Mutating a minibinder against a Pseudomonadota avirulence protein

The target was an avirulence protein from Pseudomonadota, with this sequence: MAGSPEHYAAHATEHTRFTQTENVPAAPASGEDAPGTSRSAPPLRAEFLNLPPRAGKKAQALSEALERPNINPELAHYAQRVLATVTHSQPTREISNLDAKNLAILVRTYNAKYPGLNLGYAKSPAEFRATLAATHEPSWRSISILDSKGSHRIAIDVRTHDDGRKSLLVMETAQALKRGKNNEPLILNGYQEFISDLNDEFGDSASMAIIDVAAQKSKIGCQQFCLDFTLHAFHKSNFFDDLHQRLHDYGQCFADGDRAEHINGMEYIQGVEILPAIFYKHAESRASIDRVLEKQPDIAGTDVSTNRYGAAETLHERVRAFGIKRDARPYSMSIEASRIRKIREAIESDPGP

The starting minibinder was: MSRFLRNLLELFTLTPSNRLFIEVLGEREDAYRRENGGFSFLYYLADNPEEGRRAVREVQREVLARGGDLSPEEADEVFAFILEKLDDDDDIDD

Structure prediction before any mutation:
Amino acid sequence: MAGSPEHYAAHATEHTRFTQTENVPAAPASGEDAPGTSRSAPPLRAEFLNLPPRAGKKAQALSEALERPNINPELAHYAQRVLATVTHSQPTREISNLDAKNLAILVRTYNAKYPGLNLGYAKSPAEFRATLAATHEPSWRSISILDSKGSHRIAIDVRTHDDGRKSLLVMETAQALKRGKNNEPLILNGYQEFISDLNDEFGDSASMAIIDVAAQKSKIGCQQFCLDFTLHAFHKSNFFDDLHQRLHDYGQCFADGDRAEHINGMEYIQGVEILPAIFYKHAESRASIDRVLEKQPDIAGTDVSTNRYGAAETLHERVRAFGIKRDARPYSMSIEASRIRKIREAIESDPGP
Amino acid sequence: MSRFLRNLLELFTLTPSNRLFIEVLGEREDAYRRENGGFSFLYYLADNPEEGRRAVREVQREVLARGGDLSPEEADEVFAFILEKLDDDDDIDD
Repeated sequence: MAGSPEHYAAHATEHTRFTQTENVPAAPASGEDAPGTSRSAPPLRAEFLNLPPRAGKKAQALSEALERPNINPELAHYAQRVLATVTHSQPTREISNLDAKNLAILVRTYNAKYPGLNLGYAKSPAEFRATLAATHEPSWRSISILDSKGSHRIAIDVRTHDDGRKSLLVMETAQALKRGKNNEPLILNGYQEFISDLNDEFGDSASMAIIDVAAQKSKIGCQQFCLDFTLHAFHKSNFFDDLHQRLHDYGQCFADGDRAEHINGMEYIQGVEILPAIFYKHAESRASIDRVLEKQPDIAGTDVSTNRYGAAETLHERVRAFGIKRDARPYSMSIEASRIRKIREAIESDPGP
Repeated sequence: MSRFLRNLLELFTLTPSNRLFIEVLGEREDAYRRENGGFSFLYYLADNPEEGRRAVREVQREVLARGGDLSPEEADEVFAFILEKLDDDDDIDD
């Protein structure tokens, strides 16, 4: 019965009203005859109106979070620059550099949010190998630089097994392995040295496979995909535990040529053949989603996003909701919207200066 | 019916006719999901406003046929409320 009814128009008197009940079983009753009263958000600022509506709402929420007092100045600068550039049609190197500068804050934010995440980062392949040698945690993950002379990042999921040996699942945001015109293997620059140096230092005490996720199409912004992949791997730990156990026991996750290819002693796994749907939540194109669903048609109805009311969406529904044009080509800005949410969450969890 | 529509029935105080509207919509949602590989009927209707308007009228007529009391305007308001909550962008999945 009667909550606090909201009344919109005197001339529309008997309209249905919706009152949200508190989740308190013994709370005094809130019946209602109220117009839908909790639906209004402030109007979007003009600069966000050209975005997909849900991306605009995320940008607005971050803009509002910046109004709180005592925000860490580096984090505020990061947020302000992201908001200033979100309407551009292209990813920018400026934002990618700011992603890197603020990686420590984001890592801290999500380690606090998810106990047991054990997320780290490495500024060079050598730093990653030093951490790998020193760390005996059963399950951890890292966002690492692939090549010390470059800026490309990879996500690495790690297990330390009971016998002290380690297994590594590298998640490449694009493709580490491609085929040239003559069907020759082409390995993304940096992987040959990364693999060689790892093998030289660890030998049989570490085993590794590379998962080509192929969710990223743009040439810039790999770090945000890496952050998402480490979070997804953590939440899909049962699936990843199985892959790690196979890698530990057999030196490879898959024996067949459809799910993986073996080139020069390294396994390159086709992510579209095996990964849970959530790894493609932020795929940058509908074509990438279509390829996944061609290989895994049974996940077409799988939910990859849920709101607080339980409204859920599939890969196709998400890519449509965040659709934009870049140089007359369709893209999804779902990953950019995810960056905006993550910066807002970092602001909200950071105690300030 | 979806977890979303069940949650709306549980979280909000609704008139009997509004509850019946949501229940009938949920039956159509189940049929759509079976025929379309598990895809969301509600997102389809949100993306296709003419289909949304048609579906609202069909659901409203079924509510009346089942003895409910729901005007076309009230049906539009219930559907707008549903779409507002569907479009809530508190995306919580990592």

All structures, and all gains, losses and neutral effects described here, were computed rather than measured.

The first mutant changed binder Asn18 to Gln in helix 2 and Tyr43 to Phe in helix 3. Predicted binding was essentially unchanged, so the starting design stayed as the parent sequence. The pose shifted, and Gln18 rested against target Phe18, which Asn had only grazed. Phe43 lay against target Glu313 and Glu317 as Tyr had, suggesting that the hydroxyl mattered little.

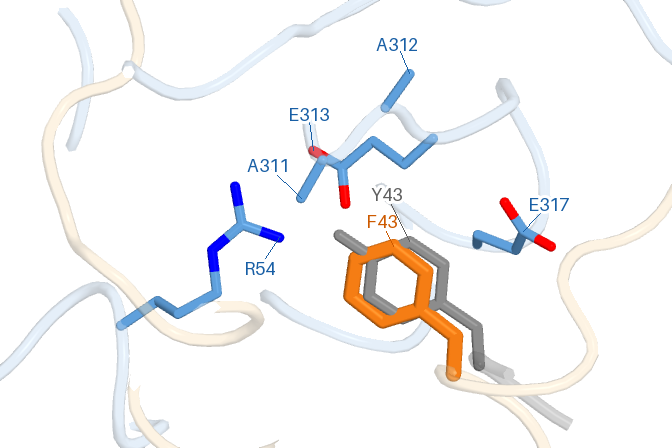
Tyr43 to Phe, with the old side chain gray, the new one orange, and target residues including Glu313 and Glu317 blue. Here and below, any dashes link polar atoms that lie close in one sampled model; some don't hold up in repeat predictions, and the text doesn't count them.

Next came Phe4 to Gln in helix 1, with Ser40 to Asn in a loop. This pair was expected to reduce affinity greatly and was dropped. Phe4 had covered target Tyr309, Gly310 and Ala311, while the Ser40 backbone hydrogen-bonded to target Glu317. The mutant had no reliable modelled placement. Losing the aromatic ring was a plausible cause, though the mutations were not separated.

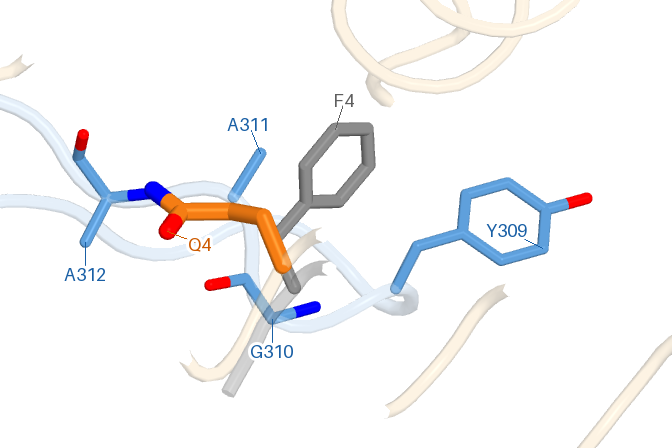
Phe4 to Gln, overlaid on the parent pose beside target Tyr309, Gly310 and Ala311.

Changing loop residue Thr13 to Ser left predicted binding about the same, and the parent sequence was kept. A backbone-to-backbone hydrogen bond with target Thr19 gave way to a glancing contact with target Ala34. Binder Asp89 gained a hydrogen bond to the backbone of target Lys58, perhaps offsetting the loss.

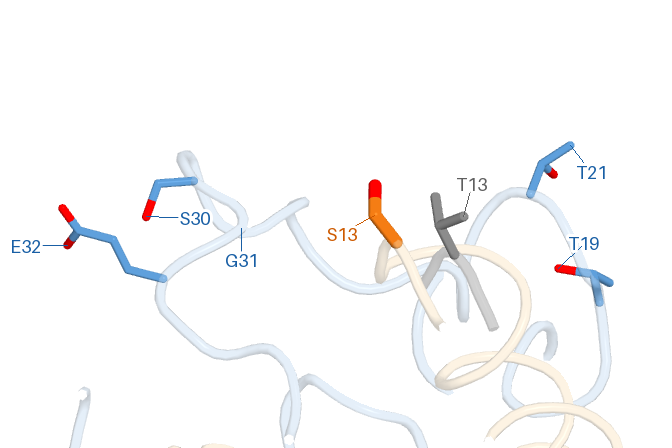
Thr13 to Ser, with target Thr19, Thr21 and Glu32.

With Phe81 to Val in helix 5, predicted binding was reduced, and the mutation was discarded. Val still touched target Phe18, and binder Phe12, Ile22 and Ile82 now did too. Those additions apparently could not replace the broad surface of an aromatic ring.

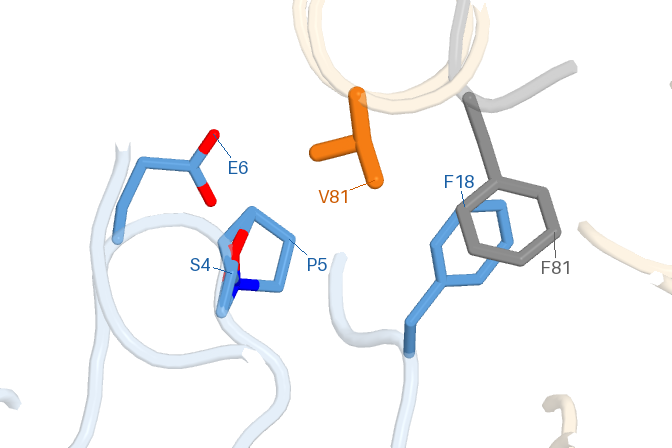
Phe81 to Val, with target Ser4, Pro5, Glu6 and Phe18.

Tyr43 to Glu was paired with Asp94 to Thr at the binder's C-terminus. Predicted binding fell sharply, and neither was kept. Asp94 had formed salt bridges with target Lys113, Arg341 and Lys342, which neutral Thr could not do. Glu43 would also have put a negative charge beside target Glu313 and Glu317. Either could explain why no convincing complex emerged.

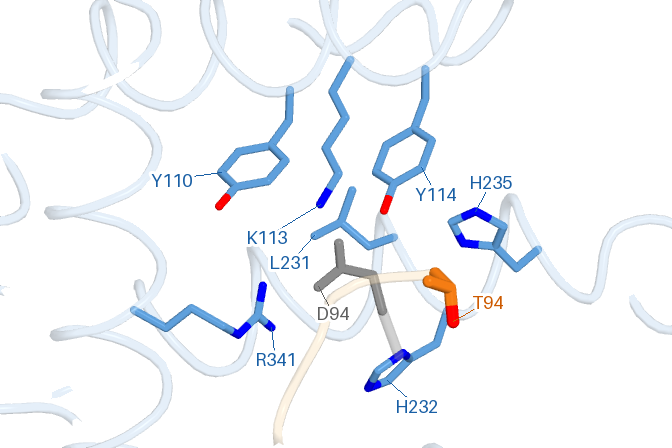
Asp94 to Thr, overlaid on the parent pose among target Lys113, Tyr114 and Arg341.

Phe39 to Asn, in a loop, together with Phe81 to Trp was expected to enhance affinity, and this mutant became the parent sequence. Phe39 had only skimmed the target, whereas the smaller, polar Asn hydrogen-bonded to target Thr314. Position 81 changed partners: instead of target Phe18, Trp lay on target Ala34 and Pro35 and hydrogen-bonded to Asp33, something the Phe ring could not offer. Binder Glu84 gained a salt bridge to target Arg39, while binder Asp87 lost one to target Lys57. Either mutation, or both, could have supplied the benefit.

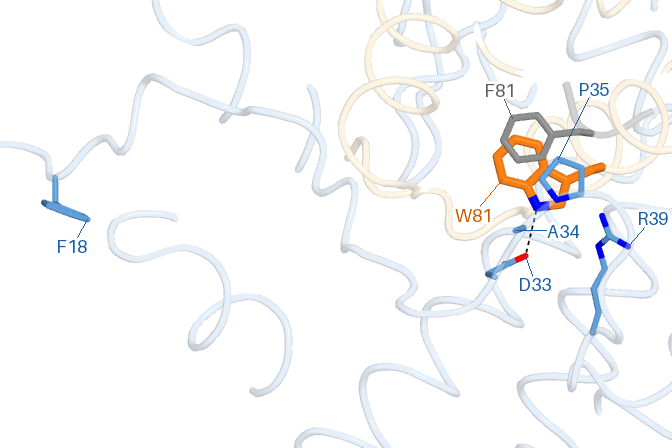
Phe81 to Trp, with target Phe18, Asp33, Ala34 and Pro35.

Phe4 to Ser was then made alone. It greatly reduced predicted binding and was set aside. Ser was too small to replace the ring's packing across target Tyr309 to Ala311, and the binder could not be placed with confidence. This suggested that losing Phe4 could also have accounted for the earlier Gln4 result.

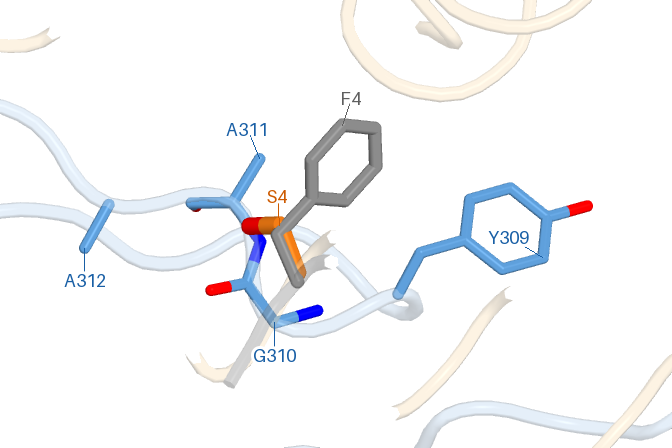
Phe4 to Ser, overlaid on the parent pose next to target Tyr309 through Ala312.

When Tyr43 to Arg was combined with Asp88 to Tyr in the binder's tail, predicted binding improved, and both were carried forward. Arg43 kept the packing against target Glu313 and Glu317 and added a hydrogen bond to the backbone of target Ala312. Its charge probably suited those glutamates, despite target Arg54 nearby. Tyr88 traded a salt bridge with target Arg308 for packing against it, retaining contacts with Asn307 and Tyr309. Binder Glu84 lost its bridge to target Arg39. The two mutations' shares of the gain remained unknown.

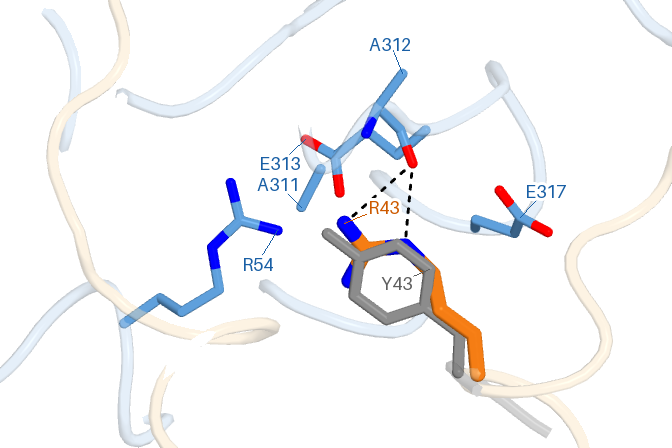
Tyr43 to Arg, with target Arg54, Ala312, Glu313 and Glu317.

Arg43 to Lys with Tyr88 to Phe was expected to reduce affinity, so Arg and Tyr stayed. Lys retained the bond to target Ala312 and formed a salt bridge with Glu317, but no longer lay against Glu313. Phe88 touched target Asn307, without the former backbone hydrogen bond or the packing on Arg308 and Tyr309. Preserving charge and aromaticity was apparently not enough at one or both sites.

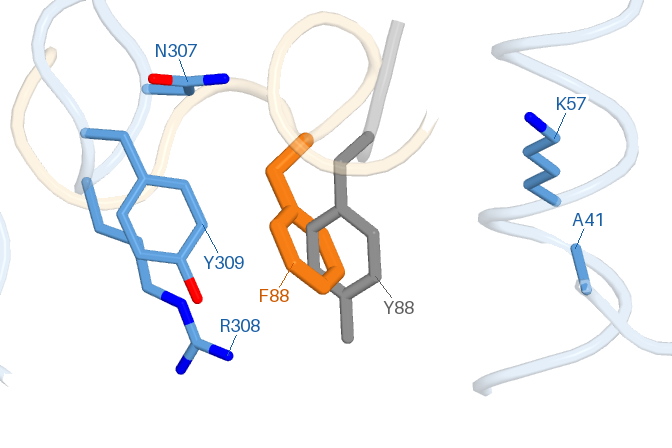
Tyr88 to Phe, with target Asn307, Arg308 and Tyr309.

Two tail mutations followed, Tyr88 to Val and Asp91 to Pro. Predicted binding was much reduced, no dependable pose was found, and the parent sequence stood. Asp91 had bridged to target Lys281 and Arg318 and hydrogen-bonded to Ser305. Pro removed that charge and would constrain the backbone, while Val offered less surface to target Arg308 and Tyr309. Both may have hurt.

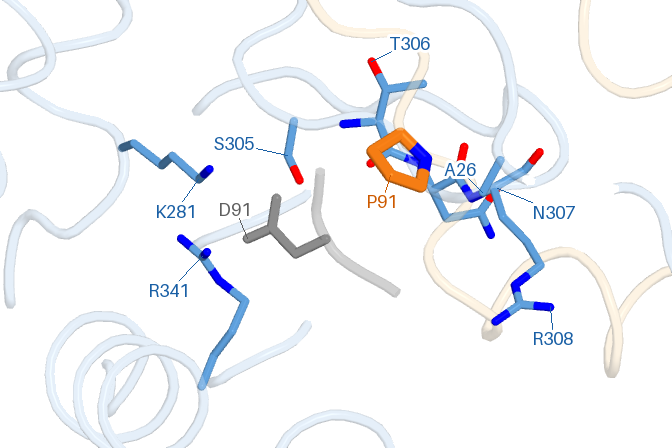
Asp91 to Pro, overlaid on the parent pose with target Lys281, Ser305 and Arg341.

Asp93 to Leu, also in the tail, was roughly neutral for predicted binding and was not adopted. Hydrogen bonds to target Lys281 and Thr306 were replaced by packing along Val304, Ser305 and Thr306. Elsewhere, binder Asp89 gained a salt bridge to target Arg344, while binder Asp47 and Asp91 lost theirs to target Arg320 and Arg318, respectively. The exchanges seemed to cancel.

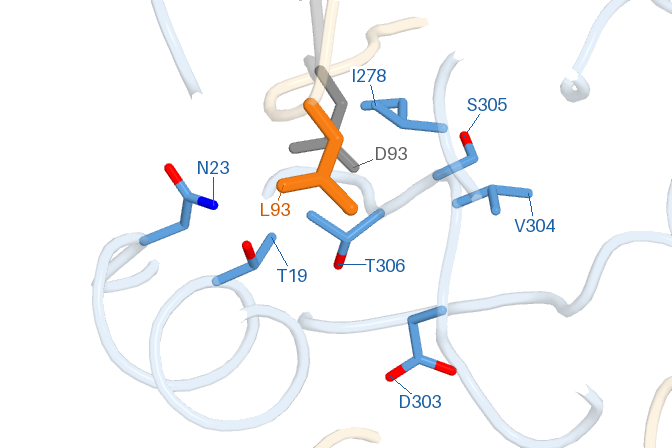
Asp93 to Leu, with target Val304, Ser305 and Thr306.

Leu14 to Val and Asp90 to Gln, both in loops, were together expected to reduce affinity severely and were rejected. Leu14 had rested on target Pro35, and Asp90 had formed a salt bridge with target Arg308. Shorter reach and lost charge were both possible causes, but there was no trustworthy mutant complex to inspect.

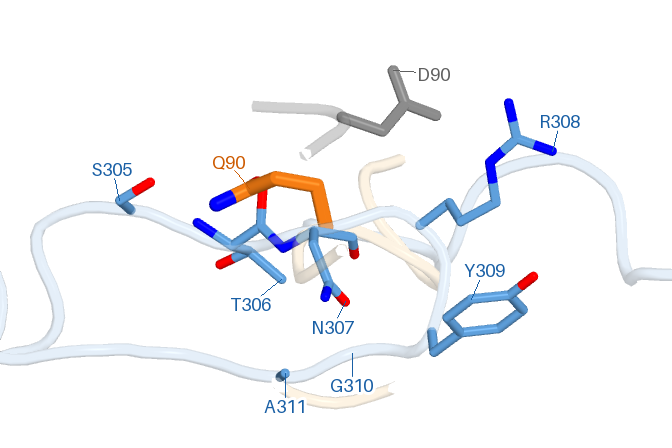
Asp90 to Gln, overlaid on the parent pose near target Asn307, Arg308 and Tyr309.

Ser2 to Tyr, just ahead of helix 1, improved predicted binding and joined the parent sequence. Ser had made no consistent target contact, whereas Tyr hydrogen-bonded to the backbone of target Ala312, plausibly thanks to its longer reach. Contacts also moved elsewhere: binder Glu77 settled against target Gly36, and binder Asn7 stopped packing against target Tyr309.

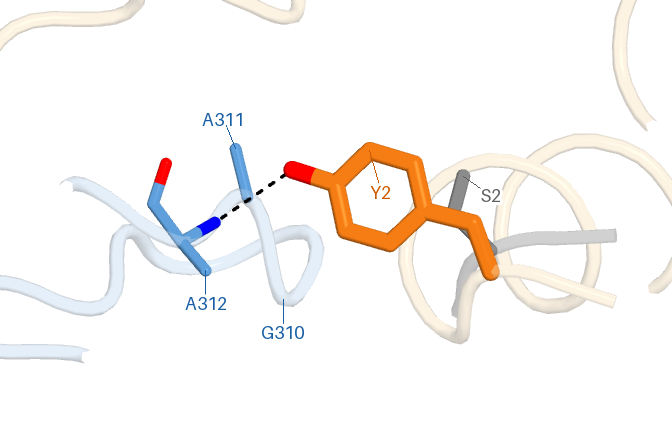
Ser2 to Tyr, with target Gly310, Ala311 and Ala312.

In helix 1, Arg6 to Phe was paired with Leu8 to Trp. Predicted binding dropped steeply, and both were discarded. Position 6 had no lasting target contact before or after, but Leu8 had touched target Tyr309 and Trp did not. The pose shifted, binder Tyr2 lost its hydrogen bond, and binder Phe4 came away from target Tyr309 and Ala311. Bulky Trp may have dislodged the helix, and new salt bridges to target Asp303 and Glu313 evidently did not compensate.

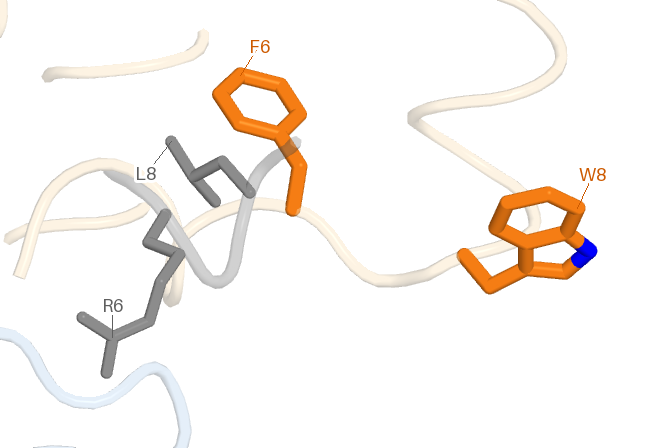
Leu8 to Trp and Arg6 to Phe, with the parent binder overlaid on the mutant pose and no target residue near enough to draw.

For Arg3 to Met in helix 1 plus Asp91 to Ile, predicted binding was greatly reduced, leaving the parent sequence in place. No credible pose emerged. Arg3 had only brushed the target, but Asp91 by now bridged to target Lys58, Lys281, Arg318 and Arg341. Putting a hydrophobic side chain in that basic cluster was the likelier cause, although it was not tested alone.

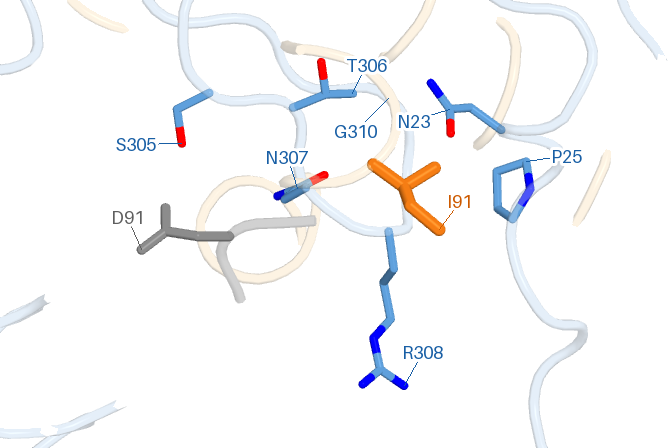
Asp91 to Ile, overlaid on the parent pose beside target Ser305 through Arg308.

Asp93 to Leu was tried again, now with Tyr2 present. It was expected to reduce affinity and was not kept. Leu retained the backbone hydrogen bond to target Lys281 but lost the bonds to Thr306, this time without packing along Val304 to Thr306. That missing compensation may explain why a previously neutral mutation became costly.

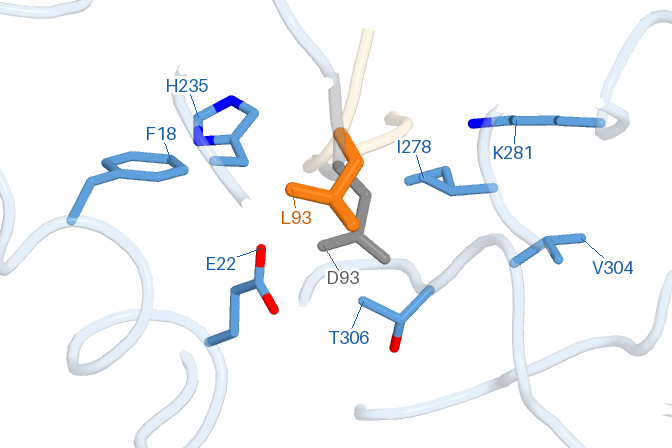
Asp93 to Leu, with target Lys281, Val304 and Thr306.

The best design carried Ser2 to Tyr, Phe39 to Asn, Tyr43 to Arg, Phe81 to Trp and Asp88 to Tyr. Its predicted binding was greatly improved over the start, and its interface was modelled with confidence. Its sequence was: MYRFLRNLLELFTLTPSNRLFIEVLGEREDAYRRENGGNSFLRYLADNPEEGRRAVREVQREVLARGGDLSPEEADEVFAWILEKLDYDDDIDD

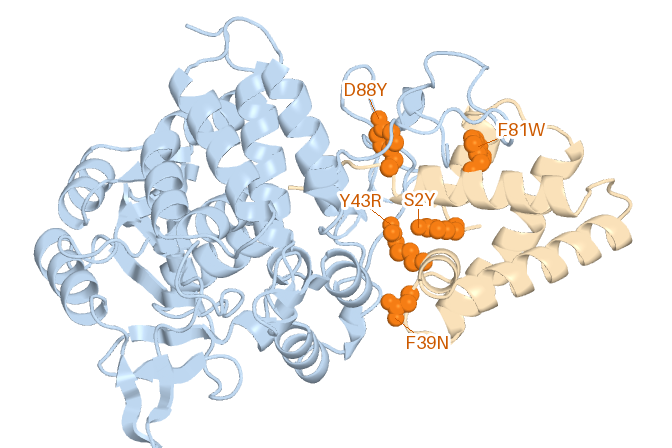
The final complex, with the target pale blue, the binder pale orange, and side chains that differ from the start as orange spheres.

Overall, the predictions favored an acidic binder tail against the target's basic residues: Asp90 at target Arg308, Asp91 among target Lys58, Lys281, Arg318 and Arg341, and Asp94 at target Lys113 and Arg341, with Asp93 hydrogen-bonding to target Thr306. They also favored close packing around target Tyr309, from binder Phe4, Leu8 and Tyr88, and a Tyr at binder position 2 to reach the backbone of target Ala312. Paired mutations supported polar Asn39 at target Thr314, long, basic Arg43 beside target Glu313 and Glu317, and large, aromatic Trp81 at target Asp33 to Pro35.

The clearest things to avoid, on these predictions, were replacing binder Phe4 with a small polar residue and shrinking the aromatic at position 81. Removing the charge at binder positions 90, 91 or 94, or enlarging Leu8, also went with large predicted losses, though always alongside a second mutation.